User: The target is a GntR family DNA-binding transcriptional regulator from Hyphomicrobiales: MNHAAQVLSAPSRRGLSKAAAVYEHLRTEIVRLRLPPGGRLDKAEICRSLGVSRQPLAEAIARLAEERLVDVEPQKGTFVARIRMADVAEANFLRRSLEIATVQAIAERMEDVIVQRLDRLLAYQEAAVAADDVEEFYGLDVRFHLALFDVLAMRRVAEVVETSRAQLERARRLLIPKPGRINRTVEEHRAIHLALAARDPRGAADAMAAHLDVTMAELKEFSTRRPDIFEI

The starting design is a 74-residue minibinder: MTKRELLSRFIRLYKRQLQLVARRYREGAEPLEDLAAAAVEVLRRYWQRYLPELQEDYEYFMGIHNRALREIGQ

How does it sit on the target?

Advisor: Its first and third helices lie against a target helix and the loop beyond. All structures and binding outcomes here are computer predictions, not measurements.

On the binder's first helix, Arg4 touches target Asp119, while Ile11, Tyr14, Lys15 and Leu18 line up along target Glu126, Ala127, Ala130 and Ala131. On the third, Tyr60 and Phe61 flank target Tyr124, Ile64 meets target Glu136, and Ala68 meets target Ala131. Salt bridges join binder Asp57 to target Arg120, and binder Arg67 to target Asp133 and Glu136.

User: How does F61S affect recognition of the target?

Advisor: Predicted recognition suffers greatly. Binder Phe61 covers target Ala123, Tyr124 and Ala127, and with serine the binder has no reliable placement. A small polar side chain probably cannot cover that nonpolar patch. The starting design remains the reference, the design each change is made on and compared with.

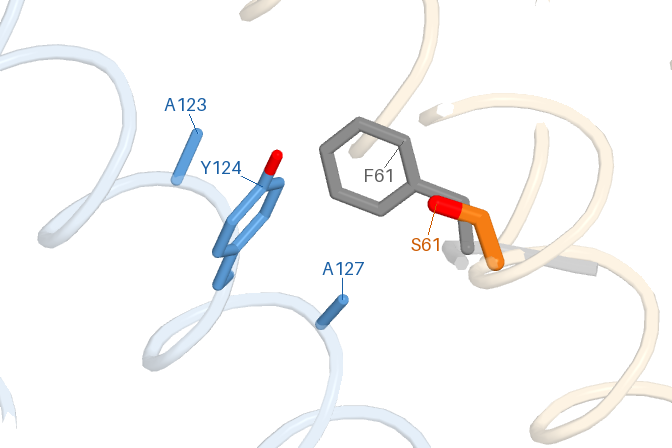
F61S is laid onto the earlier pose, with the old side chain gray, the new one orange, and target Ala123, Tyr124 and Ala127 blue. Dashes in these pictures mark polar contacts in a single prediction; the description keeps to bonds found in a majority of the models.

User: Would Y60V/A68Y strengthen the grip?

Advisor: No, the predicted grip is far weaker, with no convincing pose. In the reference, binder Tyr60 rests on target Tyr124 and Leu140 and hydrogen-bonds to Glu136, while binder Ala68 sits against target Ala131. Losing one ring may leave a gap, and adding the other may cause crowding, but this trial cannot separate them. Neither is kept.

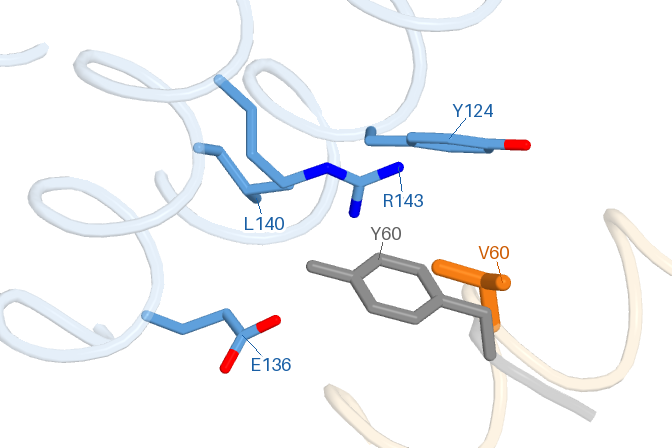
Y60V is shown beside target Tyr124, Glu136 and Leu140.

User: After Y14V/Y60F, how well does it bind?

Advisor: It is predicted to bind better, and this becomes the reference. Binder Val14 gives up tyrosine's contacts with target Ala127 and Ala130, including a backbone hydrogen bond. Binder Phe60 stays on target Tyr124 and Leu140 but loses the hydrogen bond to Glu136. Elsewhere, binder Arg4 gains a salt bridge to target Glu126, and binder Ile64 reaches target Ala127 and Ala128. The helices may settle more snugly, though neither change can be credited alone.

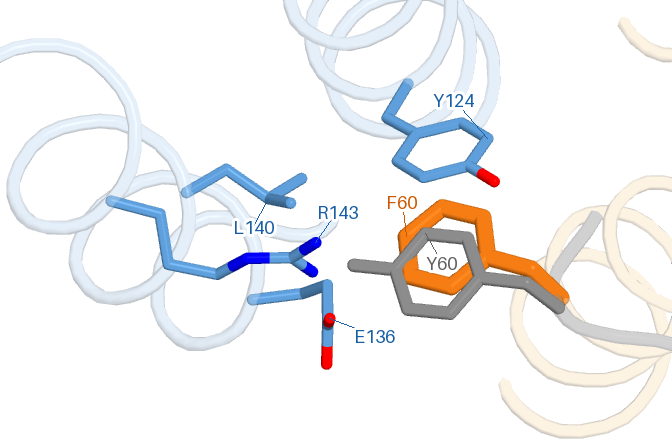
Y60F is shown with target Tyr124, Glu136 and Leu140.

User: What does D57N do to recognition?

Advisor: Modelled recognition falls sharply, so Asp57 stays. This binder aspartate pairs with target Arg120 and hydrogen-bonds to target Tyr124, whereas the variant finds no dependable pose. Asparagine is similar in size but neutral, which suggests that the charge matters.

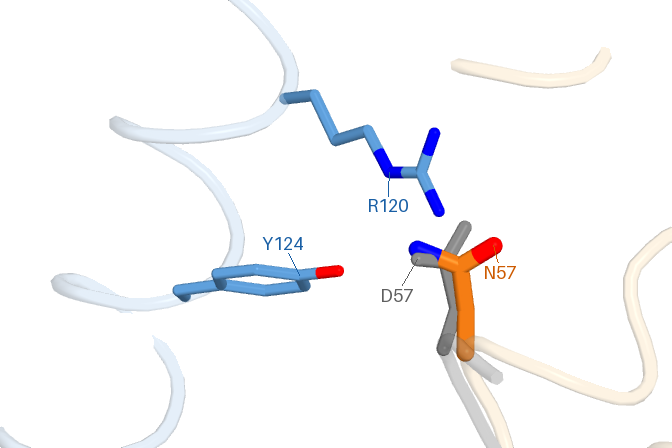
D57N is overlaid on the earlier pose near target Arg120 and Tyr124.

User: Would F60Y/N66Y tighten the hold?

Advisor: No, the computed hold is much weaker, and both are dropped. Binder Phe60 lies on target Tyr124 and Leu140, and binder Asn66 has no lasting target contact. The variant cannot be placed with confidence, and the contacts do not explain why, since tyrosine fits at position 60 in the starting design.

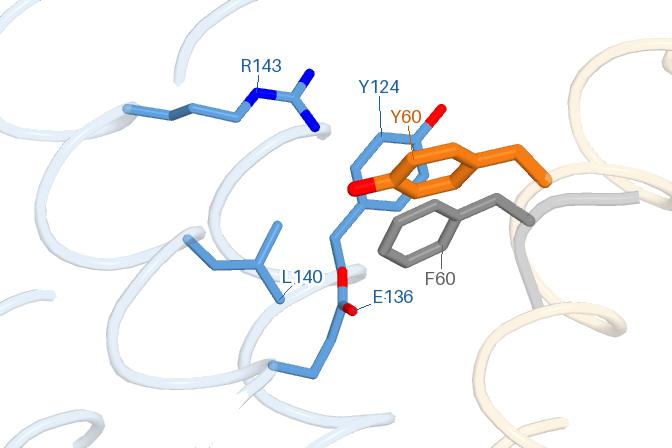
F60Y is laid onto the earlier pose beside target Tyr124, Glu136 and Leu140.

User: How well does it bind with R67K?

Advisor: About as well as before, by prediction. Binder Lys67 preserves arginine's salt bridge to target Asp133 and also rests against that residue, so either positive side chain seems to serve. The reference keeps Arg67.

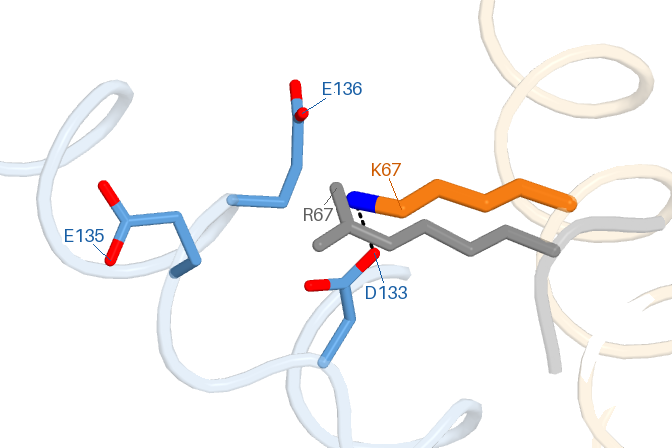
R67K is shown near target Asp133, Glu135 and Glu136.

User: I wonder how I11V affects recognition.

Advisor: Recognition is predicted to suffer. Binder Ile11 spans target Ala123, Glu126 and Ala127, but valine no longer reaches Ala123. The salt bridge from binder Arg4 to target Glu126 also disappears. Isoleucine's extra carbon probably helps fill this shallow surface, and it stays.

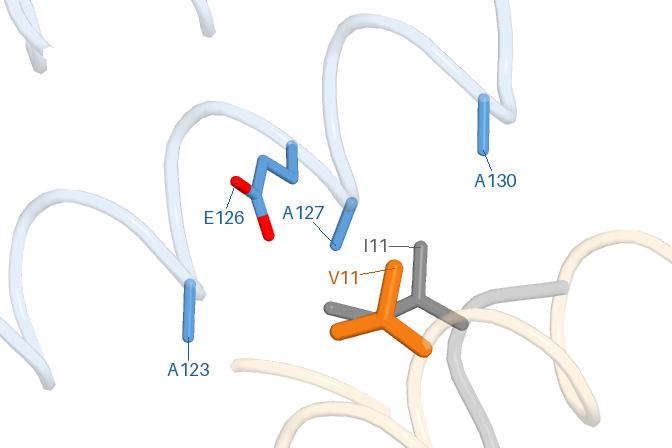
I11V is shown against target Ala123, Glu126 and Ala127.

User: Would R4L/R67Y strengthen binding?

Advisor: No, predicted binding weakens greatly, and the binder sits differently. Its residue 4 trades salt bridges with target Asp119 and Glu126 for packing against Glu126, Ala127 and Ala130. Binder Tyr67 loses the bridge to target Asp133. The charge pairs may help align the helices, and both arginines are retained.

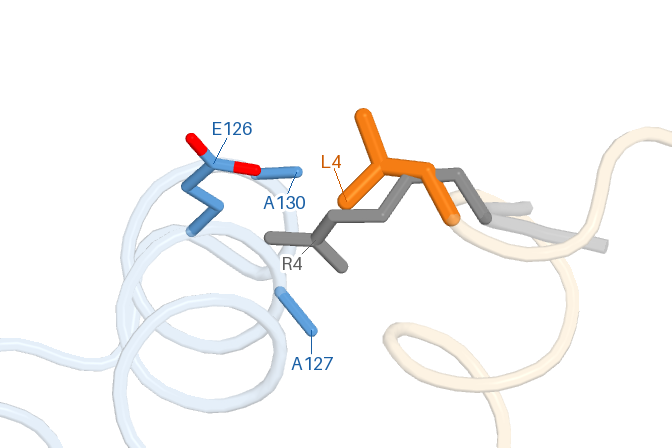
R4L is shown with target Glu126, Ala127 and Ala130, with the old binder laid onto the new pose.

User: After E71R, how does the binder fare?

Advisor: It is expected to bind better, and Arg71 joins the reference. Binder Glu71 makes no stable contact, whereas arginine forms a salt bridge with target Asp133 and a hydrogen bond to the backbone of target Ala131. Binder Phe60 also gains contact with target Glu136. A long, positive side chain plausibly suits this acidic loop better than another acid.

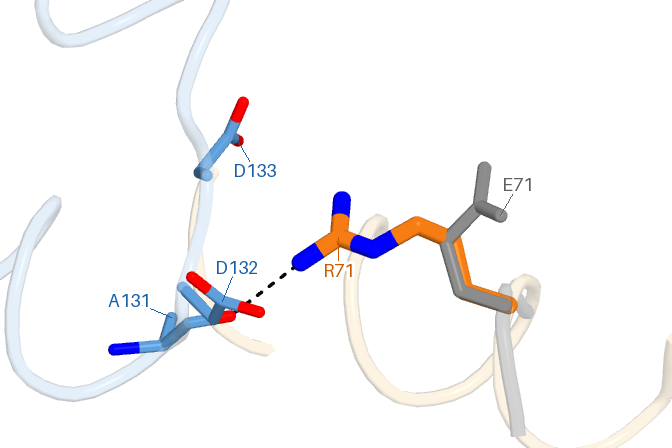
E71R is shown beside target Ala131, Asp132 and Asp133.

User: What is the effect of L7V/V14F on recognition?

Advisor: Predicted recognition improves, and both changes carry forward. Binder Phe14 lies across target Ala127, Ala130 and Ala131, where valine makes no lasting contact. Binder residue 7 only grazes target Ala123 either way. Some contacts go: binder Arg4 leaves target Ala123 and Glu126, and binder Ile11 leaves target Ala127. The ring's coverage may outweigh those losses, but the trial does not isolate it.

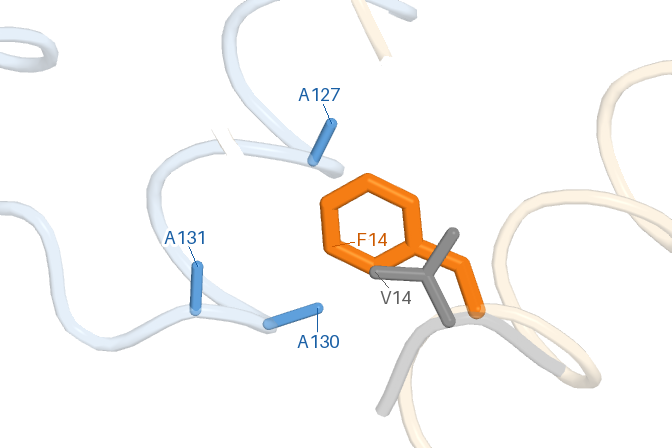
V14F is shown against target Ala127, Ala130 and Ala131.

User: Would D57Q/R71Y give a firmer grip?

Advisor: No, the modelled grip weakens, so the reference stands. Binder Gln57 still touches target Arg120 and Tyr124, but without aspartate's salt bridge and hydrogen bond, and binder Glu56 loses its own bridge to Arg120. Binder Tyr71 gives up arginine's links to target Ala131 and Asp133. Lost charge pairing at either end could be responsible.

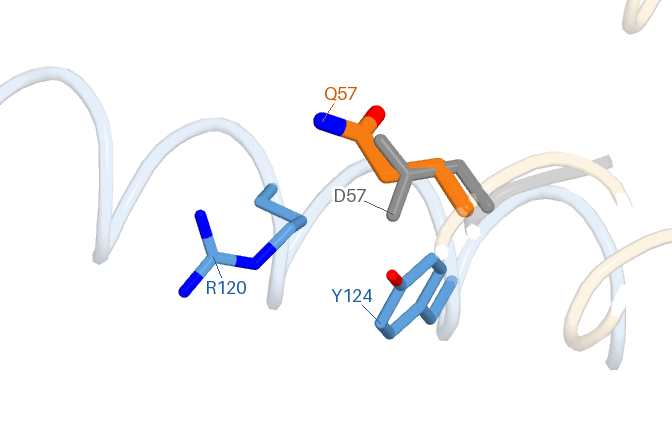
D57Q is shown with target Arg120 and Tyr124.

User: How well does it bind after K15E/F60Y?

Advisor: Probably about as well as before, according to the prediction, and neither is adopted. Binder residue 15 touches target Ala130 with either charge. Binder Tyr60 keeps the ring contacts with target Tyr124 and Leu140 and adds a hydrogen bond to Glu136, with no evident net gain. This hints that the loss with F60Y/N66Y owes more to N66Y or to that earlier background.

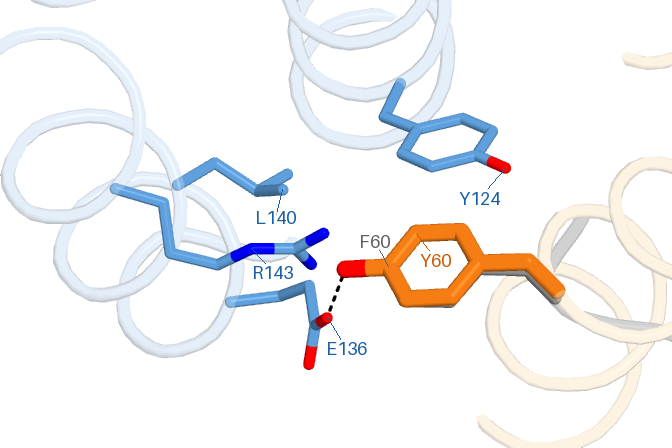
F60Y is shown beside target Tyr124, Glu136 and Leu140.

User: How does recognition respond to R67L/R71F?

Advisor: It suffers badly in the prediction, and no trustworthy pose emerges. In the reference, binder Arg67 pairs with target Asp133 and Glu136, and binder Arg71 holds target Asp133 and the Ala131 backbone. Nonpolar side chains cannot supply those bonds, which likely explains the loss. Both arginines stay.

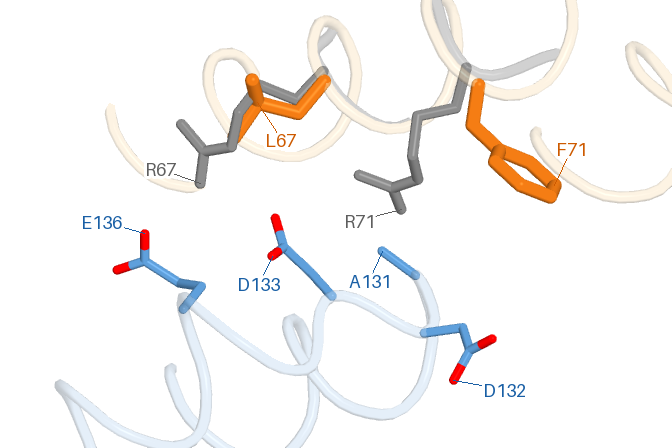
R67L/R71F is overlaid on the earlier pose near target Ala131, Asp133 and Glu136.

User: Would R67E improve the grip?

Advisor: No, the grip is predicted to be far weaker, and the change is dropped. Binder Glu67 loses the salt bridges to target Asp133 and Glu136 and finds no steady partner. Those acids probably repel it. Together with the tolerance for lysine, this points to positive charge as the useful feature.

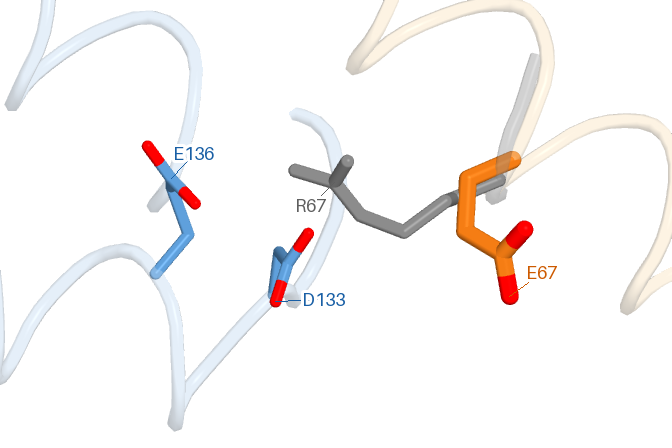
R67E is shown with target Asp133 and Glu136.

User: After F60L/F61T, how well does it bind?

Advisor: It is expected to bind less well, so both phenylalanines remain. The smaller binder residues still touch target Tyr124, but Leu60 misses target Leu140, and Thr61 misses target Ala123 and Ala127. Binder Ile11, Phe14 and Glu56 also lose touch with target Glu126, Ala130 and Arg120, respectively. Shrinking the central side chains seems to loosen the wider interface.

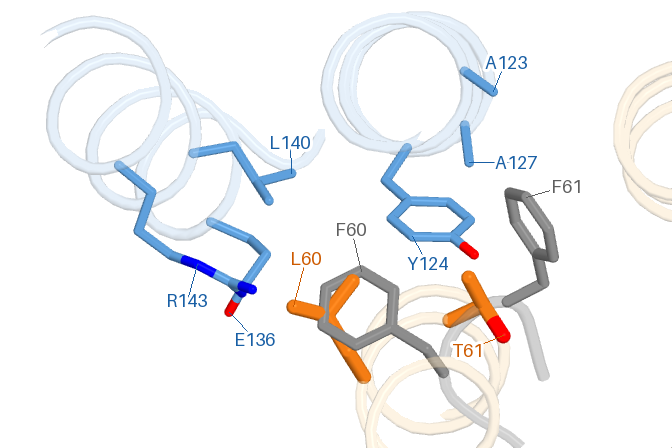
F60L/F61T is shown against target Ala123, Tyr124, Ala127 and Leu140.

User: I wonder what L18I does to recognition.

Advisor: Computed recognition looks essentially the same. Either binder side chain rests on target Ala131, so this spot appears indifferent to where the chain branches. The reference keeps Leu18.

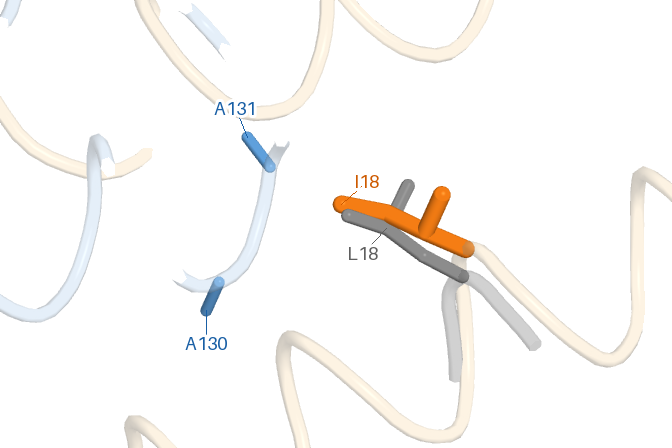
L18I is shown beside target Ala130 and Ala131.

User: Would I11N/D57N strengthen the hold?

Advisor: No, the predicted hold is much weaker, and neither is kept. Binder Asn11 touches target Ala130 in place of Ala123 and Glu126. Binder Asn57 merely rests against target Arg120, losing the salt bridge and its contacts with target Tyr124, and binder Glu56 loses its bridge too. D57N alone is already very costly in an earlier trial, so the share due to I11N is unclear.

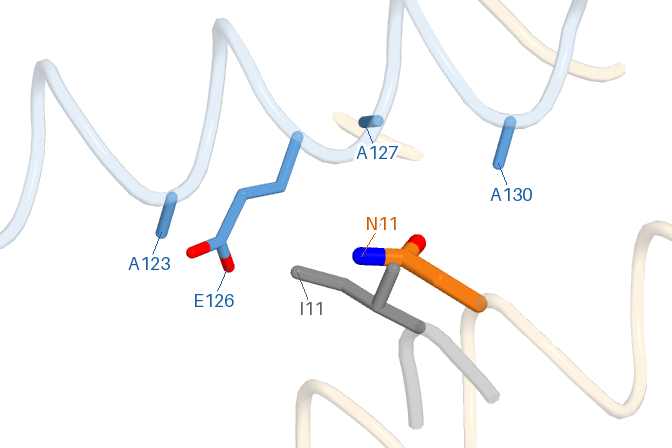
I11N is shown with target Ala123, Glu126 and Ala130.

User: How well does it bind with D57N/R71L?

Advisor: Far less well, the prediction suggests, with no reliable placement, so the reference is unchanged. The changes remove the charges that pair binder Asp57 with target Arg120 and binder Arg71 with target Asp133. Both ends of the third helix probably lose support, though the cost of R71L is not isolated.

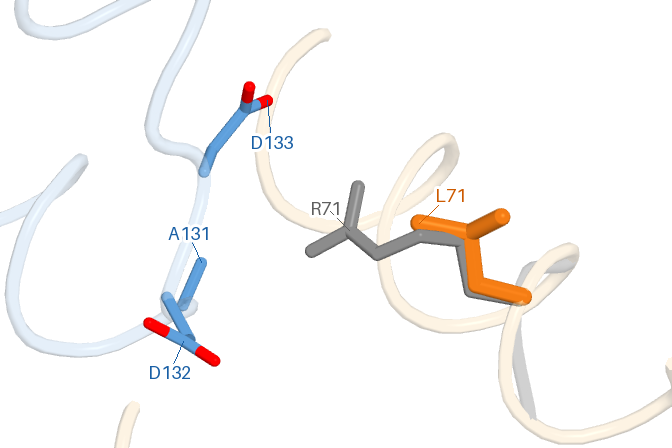
R71L is laid onto the earlier pose near target Ala131, Asp132 and Asp133.

User: Which design comes out best overall?

Advisor: The one carrying L7V/Y14F/Y60F/E71R, which is predicted to bind far better than the start. Its sequence is: MTKRELVSRFIRLFKRQLQLVARRYREGAEPLEDLAAAAVEVLRRYWQRYLPELQEDYEFFMGIHNRALRRIGQ

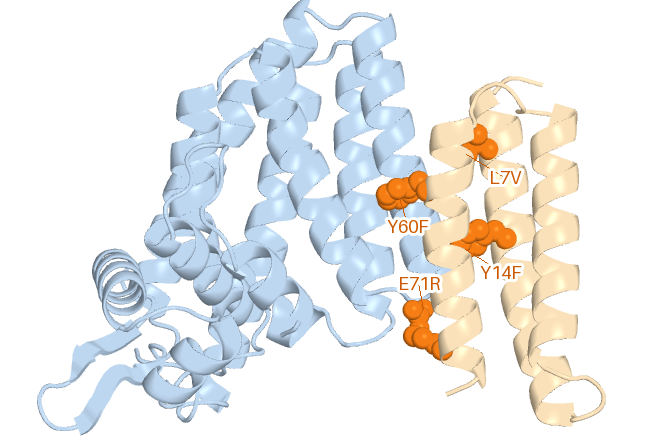
The final complex has the target in pale blue and the binder in pale orange, with side chains that differ from the start as orange spheres.

User: What does this target want from a binder?

Advisor: The predictions favor a nonpolar centre with complementary charges at either end. In the centre, they favor aromatic rings at binder positions 60 and 61, around target Tyr124. Binder Ile11, Phe14, Leu18 and Ile64 cover the target's exposed alanines, whose small size probably leaves the binder to supply the bulk.

At one end, they favor binder Asp57, alongside Glu56, facing target Arg120, with binder Arg4 pairing with target Asp119. At the other, they favor a positive side chain at binder position 67 and arginine at 71, facing the acidic patch around target Asp133.

Binder position 15 appears tolerant of either charge, and position 18 accepts isoleucine. The changes to avoid are shrinking Ile11 or the central rings, neutralising Asp57, and putting acidic or nonpolar side chains opposite the target's acidic loop.